Scientist: The target is a GGDEF domain-containing protein from Pseudomonadota: MESLALHDALTGLPNRRLLFDRLELAIAHAHRNKSSIAVLYLDLDGFKQINDTLGHDAGDALLAMVANRLVSAVRQEDTVARLSGDEFVIALWEMNHTDHAGTLAAKLILALAQPYRIQGGDVSVTASIGVALYSPHGETAETLMKRADTALYEAKRKGRNGYCFAASLPERAMAHA

The starting minibinder is: MPDHPKEDKKKYRSIRRRLKRLAKKGNKEAKEILELLENFWKQGNAKILHTAKEAVDILEKRE

Predicted structure:
């Protein structure tokens, strides 16, 4: 069955392959309908410390709980994927307002910071998020993912536990992506 | 309830009031964010005020 080829074994979320397949379809649809999509690239602040301190079983439990919170925060048509380790991506389908990506990012920052009950104790982590929009930040799945990842790095650099939108490409580069 | 600094209490009340107004008008995103904000506040956590303010600024622009 193709389920394991397309889904992360720990969380059941779409993997990188399924995410890209869906994002390519979303971009083609958005191009035809002049609508917008967003990529939110996220990782957990301090996840390595959780593994080092509480062990890998605790880290796995945390990742599963994070996955559940992410799925609960988005609509059925949106995609939540786990790429590796503590890296997750959300693809937002058919946004009417580009502001939706910002409000979702803020909501996710807040939701993921709520305590987790692990091994009989409360564990807290925060998340950092980079956001890229079709089409001002890219017109291909690869470009959107790369730009969202760069924006994630900026969110971490600015203090973590927050989000950043991708910067515009250097002048004239946007014409050829 | 946990004791919060005076400056944080002022911020919290302002953000909370703005979110409540939007939620009463049917804004589901504002309602969800309000619930998260209030839960953090009851836990004594004021670190989320900046993020909550960013969210309400965005939502009010959309009005």
């Amino acid at each position: 069955m193709e389920s394991l080829a397309l889904h992360d074994a720990l969380t059941g979320l779409p993997n990188r392959r399924l995410l890209f397949d869906r994002l390519e379809l979303a971009i083609a649809h958005a191009h035809r309908n002049k609508s917008s999509i967003a990529v939110l690239y996220l990782d957990l602040d301090g996840f390595k410390q959780i593994n080092d301190t509480l062990g890998h079983d605790a880290g796995d439990a945390l990742l599963a709980m994070v996955a559940n919170r992410l799925v609960s925060a988005v609509r059925q048509e949106d995609t939540v994927a786990r790429l590796s380790g503590d890296e997750f991506v959300i693809a937002l389908w058919e946004m009417n307002h580009t502001d939706h990506a910002g409000t979702l990012a803020a909501k996710l920052i807040l939701a993921l910071a709520q305590p987790y009950r692990i091994q009989g104790g409360d564990v807290s982590v925060t998340a950092s998020i980079g956001v890229a929009l079709y089409s001002p930040h890219g017109e291909t799945a690869e470009t959107l993912m790369k730009r969202a990842d760069t924006a994630l790095y900026e969110a971490k650099r600015k203090g973590r536990n927050g989000y950043c939108f991708a910067a515009s490409l250097p002048e004239r580069a946007m014409a050829h992506a | 309830m946990p004791d919060h600094p005076k400056e944080d209490k002022k911020k919290y009340r302002s953000i909370r009031r703005r979110l409540k107004r939007l939620a009463k008008k049917g804004n589901k995103e504002a309602k969800e964010i309000l619930e998260l904000l209030e839960n953090f506040w009851k836990q004594g956590n004021a670190k989320i005020l900046h993020t909550a303010k960013e969210a309400v600024d965005i939502l009010e622009k959309r009005e």

Colleague: All the structures and outcomes here are computed predictions, not measurements.

Scientist: The first round pairs E32R with A52L. Binder E32 forms a salt bridge with target K107, while A52 has no steady contact. What happens?

Colleague: The modelled interaction gets much weaker, with no reliable binding pose, so the starting design remains our reference. Arginine probably repels K107, though A52L may contribute.

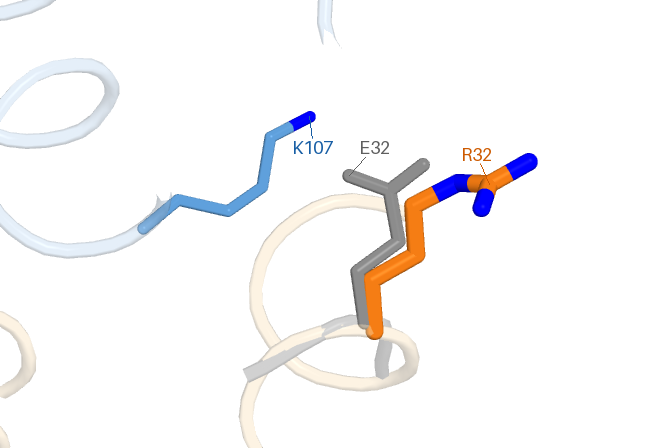
E32R is overlaid on the reference pose beside target K107, with the old side chain gray, the new one orange and target residues blue. Throughout, dashed lines are the polar contacts of just the one model drawn; only those that persist from model to model count as bonds in the text.

Scientist: What about Q43Y with A55R? Q43 rests against target P115, and A55 grazes target T103 and A106.

Colleague: Predicted binding is far weaker, and the binder again lacks a convincing placement. Arginine may crowd the space alanine occupies, but either mutation could be responsible.

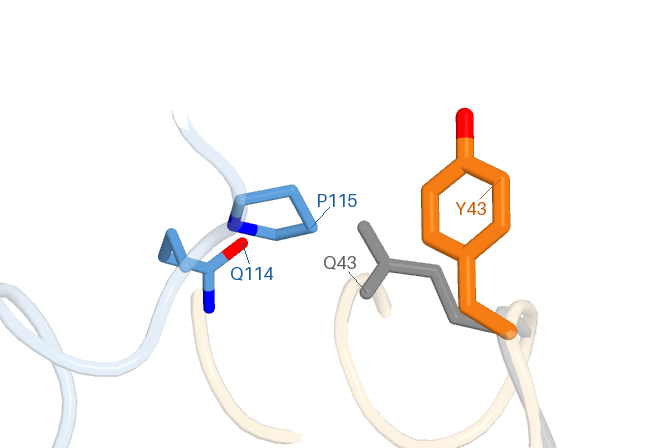
Q43Y is overlaid on the reference pose near target Q114 and P115.

Scientist: And E29R with E32R? E29 hydrogen-bonds to target T103, and E32 pairs with target K107.

Colleague: The modelled interaction weakens sharply, leaving the pose uncertain. Two acids become positive near a target lysine, which suggests repulsion.

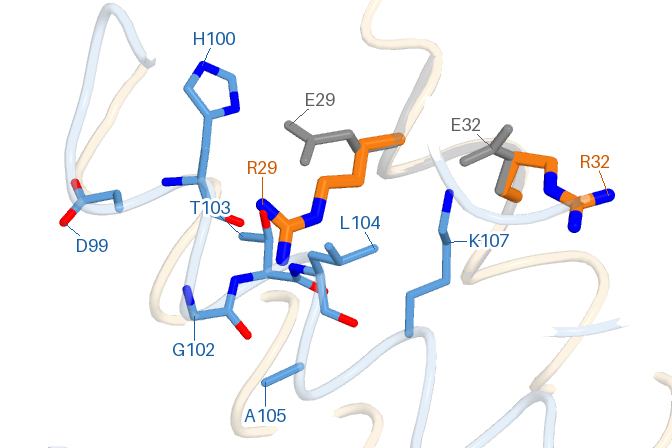
E29R and E32R are overlaid on the reference pose near target H100, T103 and K107.

Scientist: In helix 3, I58 lies against target D99, G102 and T103, while K61 has no regular partner. How do I58L and K61R fare?

Colleague: They strengthen the modelled interaction, and this becomes the reference. L58 keeps the same neighbours, R61 forms a salt bridge with D99, and binder I33 now touches target K107. The added charge pair is a plausible cause, but neither mutation is tested alone.

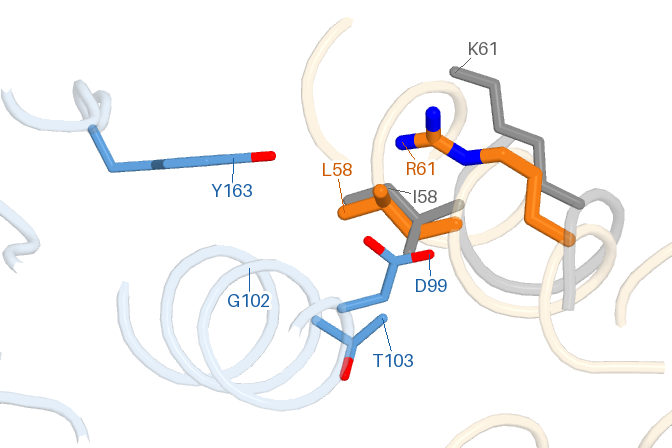
I58L and K61R appear with target D99, G102, T103 and Y163.

Scientist: Next come K42R and R62N. K42 has no lasting contact, and R62 leans on target H97 and D99.

Colleague: Predicted binding gets stronger, so both carry forward. R42 still has no partner, while N62 touches and hydrogen-bonds to D99. Binder E29 also trades a hydrogen bond to target H100 for a salt bridge with target K107. Either new contact might help.

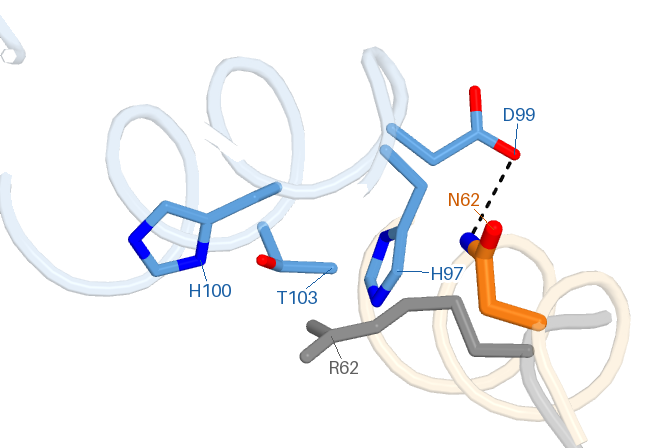
R62N is shown with target H97, D99, H100 and T103.

Scientist: What if E29A and N62Y replace those partners of target K107 and D99?

Colleague: The modelled interaction is much weaker. A29 makes no steady contact, and Y62 lies against target H97 and D99 without the hydrogen bond. Losing both polar links probably outweighs the ring's packing.

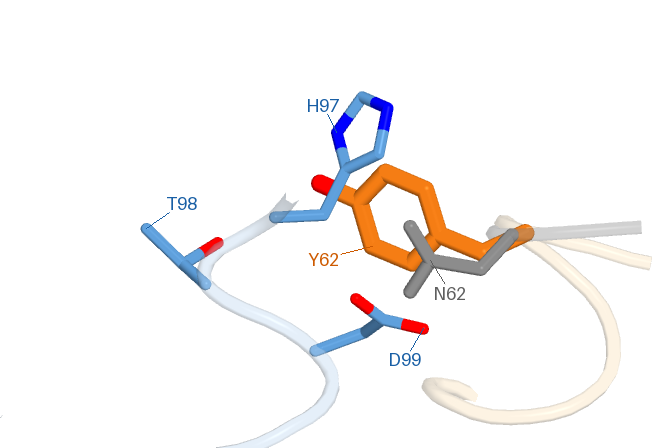
N62Y appears beside target H97, T98 and D99.

Scientist: Binder E54 only brushes target Y163. What does E54Q do?

Colleague: It weakens predicted binding, even though Q54 sits more fully against Y163. The contacts don't explain the loss.

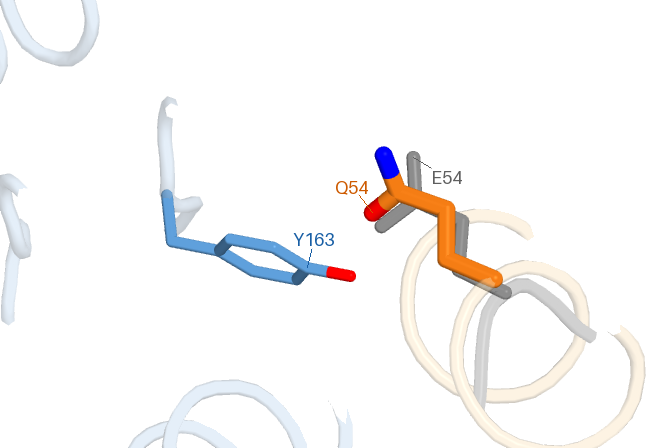
E54Q is shown beside target Y163.

Scientist: How about T51N with L59I? T51 nestles against target A106, I109 and L110, and L59 touches target T103.

Colleague: The modelled interaction gets weaker. I59 keeps its contact, while N51 leaves A106 and hydrogen-bonds to the backbone of target N161. Binder E32 stops packing against target K107, and binder N62 loses its bond to target D99. Asparagine may suit this greasy patch less than threonine with its methyl group, though L59I could share the blame.

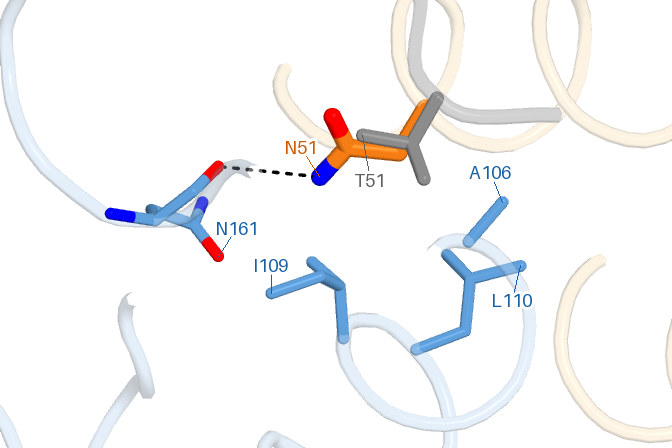
T51N appears with target A106, I109, L110 and N161.

Scientist: In the reference, L58 contacts target D99 and G102. What comes of L58H?

Colleague: A stronger modelled interaction, and a new reference. H58 packs against target D99, G102 and T103 and hydrogen-bonds to target D99 and Y163. Binder R61 also settles against D99, although E32's packing and N62's hydrogen bond are lost from the binder's contacts. Histidine seems to fill the space while offering its ring nitrogens to polar neighbours.

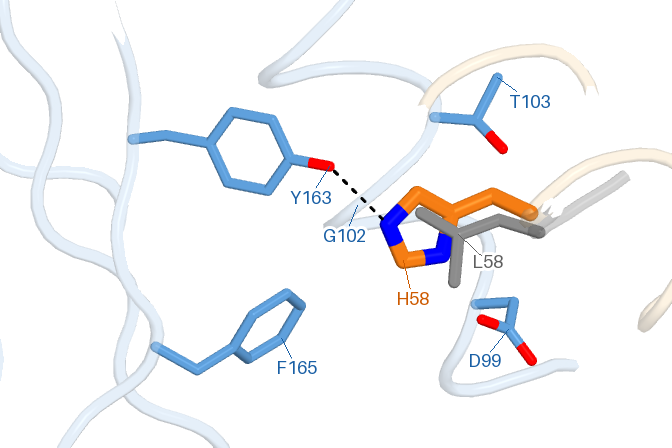
L58H is shown among target D99, G102, T103, Y163 and F165.

Scientist: This round combines L36H and A52Y. L36 covers target L110, A111 and Q114, while A52 just reaches L110.

Colleague: Predicted binding becomes far weaker, and no dependable pose emerges. A polar ring on the hydrophobic patch, crowding by tyrosine, or both could explain it.

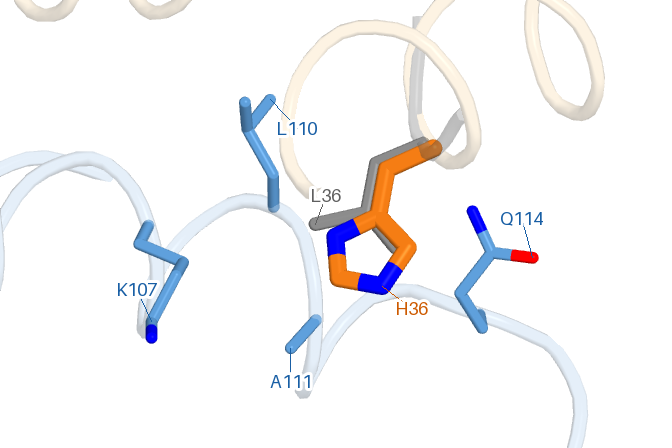
L36H is overlaid on the reference pose near target K107, L110, A111 and Q114.

Scientist: Further along helix 2, F40 sits on target L110, A113 and Q114. What about F40L?

Colleague: The modelled interaction strengthens, and L40 joins the reference. It touches the same residues, while binder L36 gains a backbone hydrogen bond with Q114 and binder Q43 packs against target P115. The smaller hydrophobic side chain may let the helix settle better.

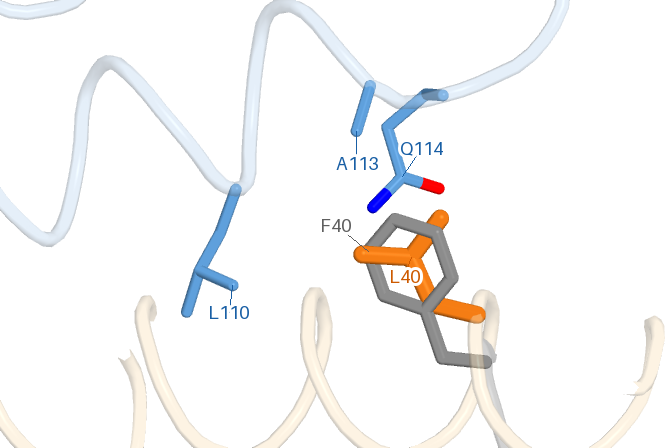
F40L appears against target L110, A113 and Q114.

Scientist: And Q43R, at that contact with target P115?

Colleague: Predicted binding is about the same, so Q43 stays. R43 keeps P115 and adds a salt bridge with target D122. Perhaps water competes too well for those charges to leave a net benefit.

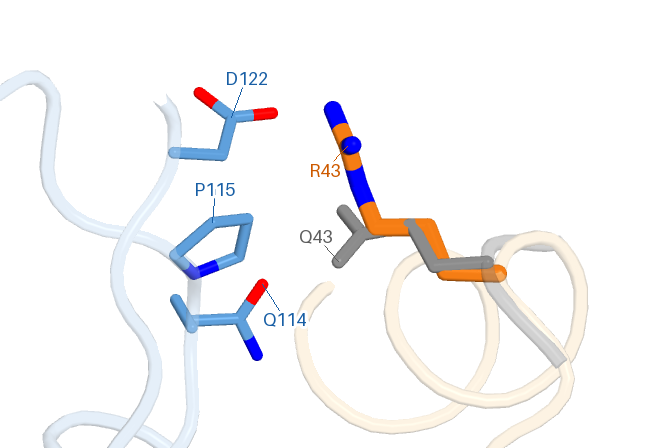
Q43R is shown with target Q114, P115 and D122.

Scientist: L40 rests on target L110, A113 and Q114. How does L40D compare?

Colleague: It greatly weakens the modelled interaction. D40 hydrogen-bonds to Q114 but loses the packing. A short, charged side chain is probably poor cover for this nonpolar surface.

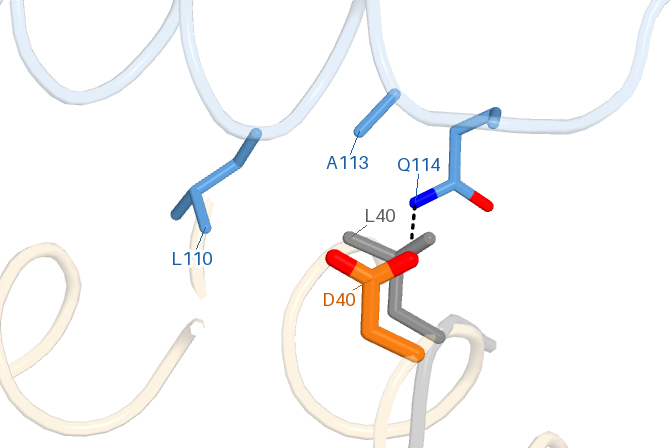
L40D appears near target L110, A113 and Q114.

Scientist: Binder K47 makes only glancing contact with target N161. What does K47S change?

Colleague: The modelled interaction holds roughly steady, and the reference keeps K47. S47 hydrogen-bonds with N161, including through the backbone, but those bonds may merely replace ones to water.

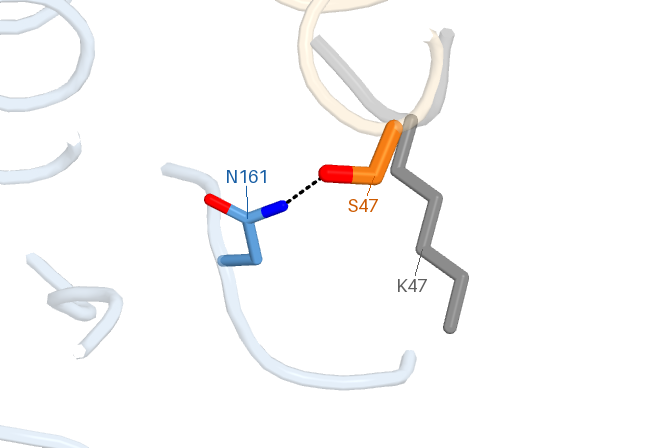
K47S is shown beside target N161.

Scientist: What about E29R alone, where E29 has a salt bridge with target K107?

Colleague: Predicted binding is much weaker. R29 hydrogen-bonds to target T103 and lies against target T103, L104 and K107, and binder E32 regains its packing. But an attraction to K107 becomes a pair of like charges, which likely outweighs the extra contact.

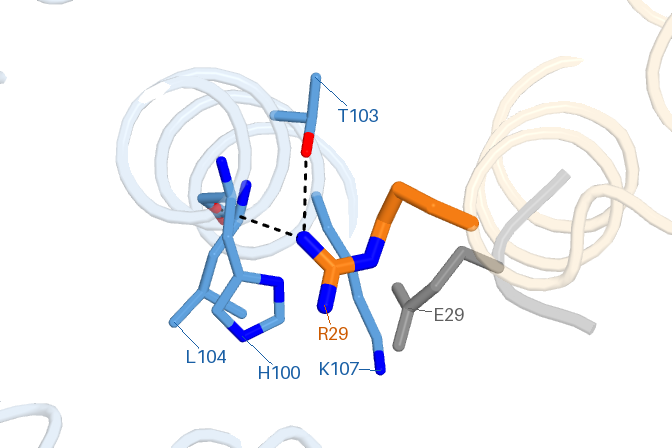
E29R appears with target H100, T103, L104 and K107.

Scientist: Now take E54D with N62S. E54 lies against target Y163, and N62 against target H97.

Colleague: The modelled interaction is essentially unchanged, so the reference stands. Both shorter residues keep their partners, suggesting some tolerance for length.

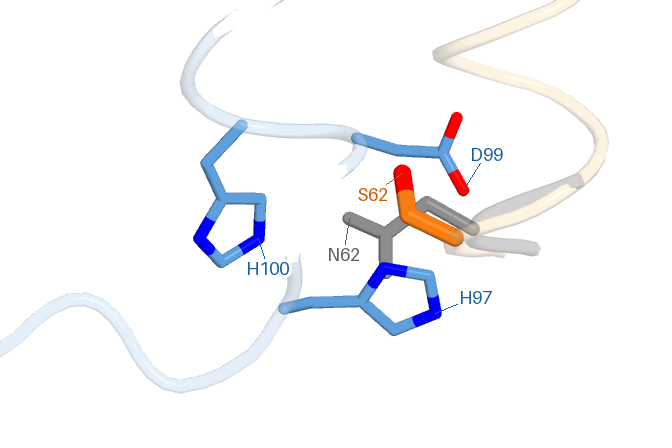
N62S is shown near target H97, D99 and H100.

Scientist: And L36A with R61Y? L36 covers target L110, A111 and Q114, and R61 pairs with target D99.

Colleague: Together they make predicted binding far weaker. A36 keeps only the backbone bond with Q114, Y61 touches D99 without a salt bridge, and binder E29 loses its bridge to target K107. Lost packing and lost charge pairing may both matter.

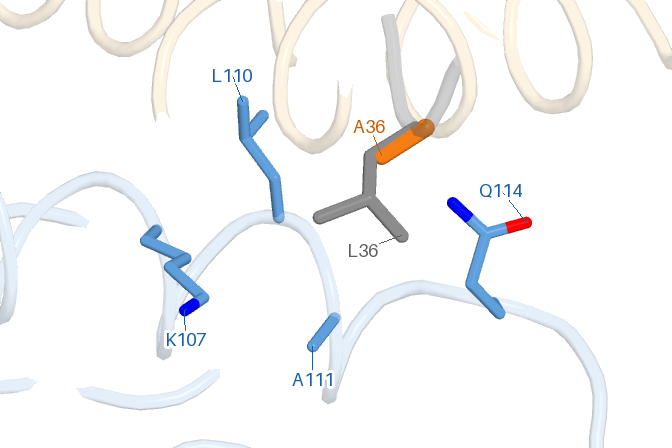
L36A appears with target K107, L110, A111 and Q114.

Scientist: What does L36E do alone, at the same patch of target L110, A111 and Q114?

Colleague: The modelled interaction gets weaker. E36 still touches L110 and A111 and keeps the backbone bond. Both it and binder Q43 add hydrogen bonds to Q114, but binder I48 loses contact with L110. The new bonds probably cannot repay placing a charge against hydrophobic surface.

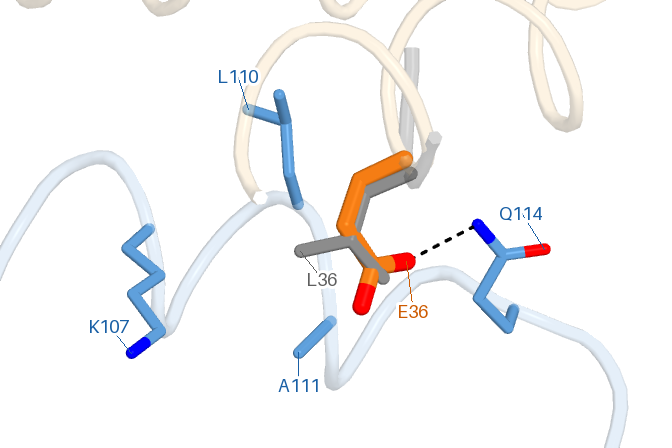
L36E is shown with target K107, L110, A111 and Q114.

Scientist: Which design comes out best overall?

Colleague: The one carrying F40L, K42R, I58H (by way of leucine), K61R and R62N. Its modelled interaction is far stronger than the starting design's, and its interface is confidently predicted: MPDHPKEDKKKYRSIRRRLKRLAKKGNKEAKEILELLENLWRQGNAKILHTAKEAVDHLERNE

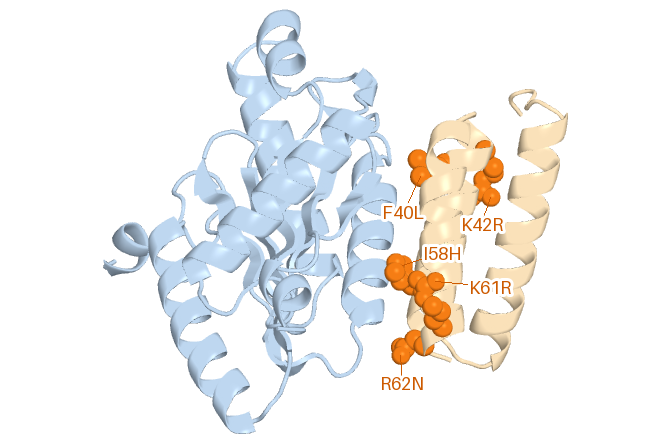
The final complex shows the target in pale blue and the binder in pale orange, with side chains that differ from the start as orange spheres.

Scientist: So what does this target want from a binder?

Colleague: The predictions favor hydrophobic cover around target L110, supplied by binder L36, L40, I48 and T51, with leucine preferred over phenylalanine at 40. They also favor matched charges, with binder E29 and E32 facing target K107 and binder R61 facing target D99, though only position 29 is tested alone. At binder position 58, they prefer histidine, which both packs and hydrogen-bonds. Binder positions 43 and 47 tolerate some polar replacements.

They argue against positive charge facing target K107, acids at binder positions 36 and 40, glutamine at 54, and giving up hydrophobic packing for an extra hydrogen bond.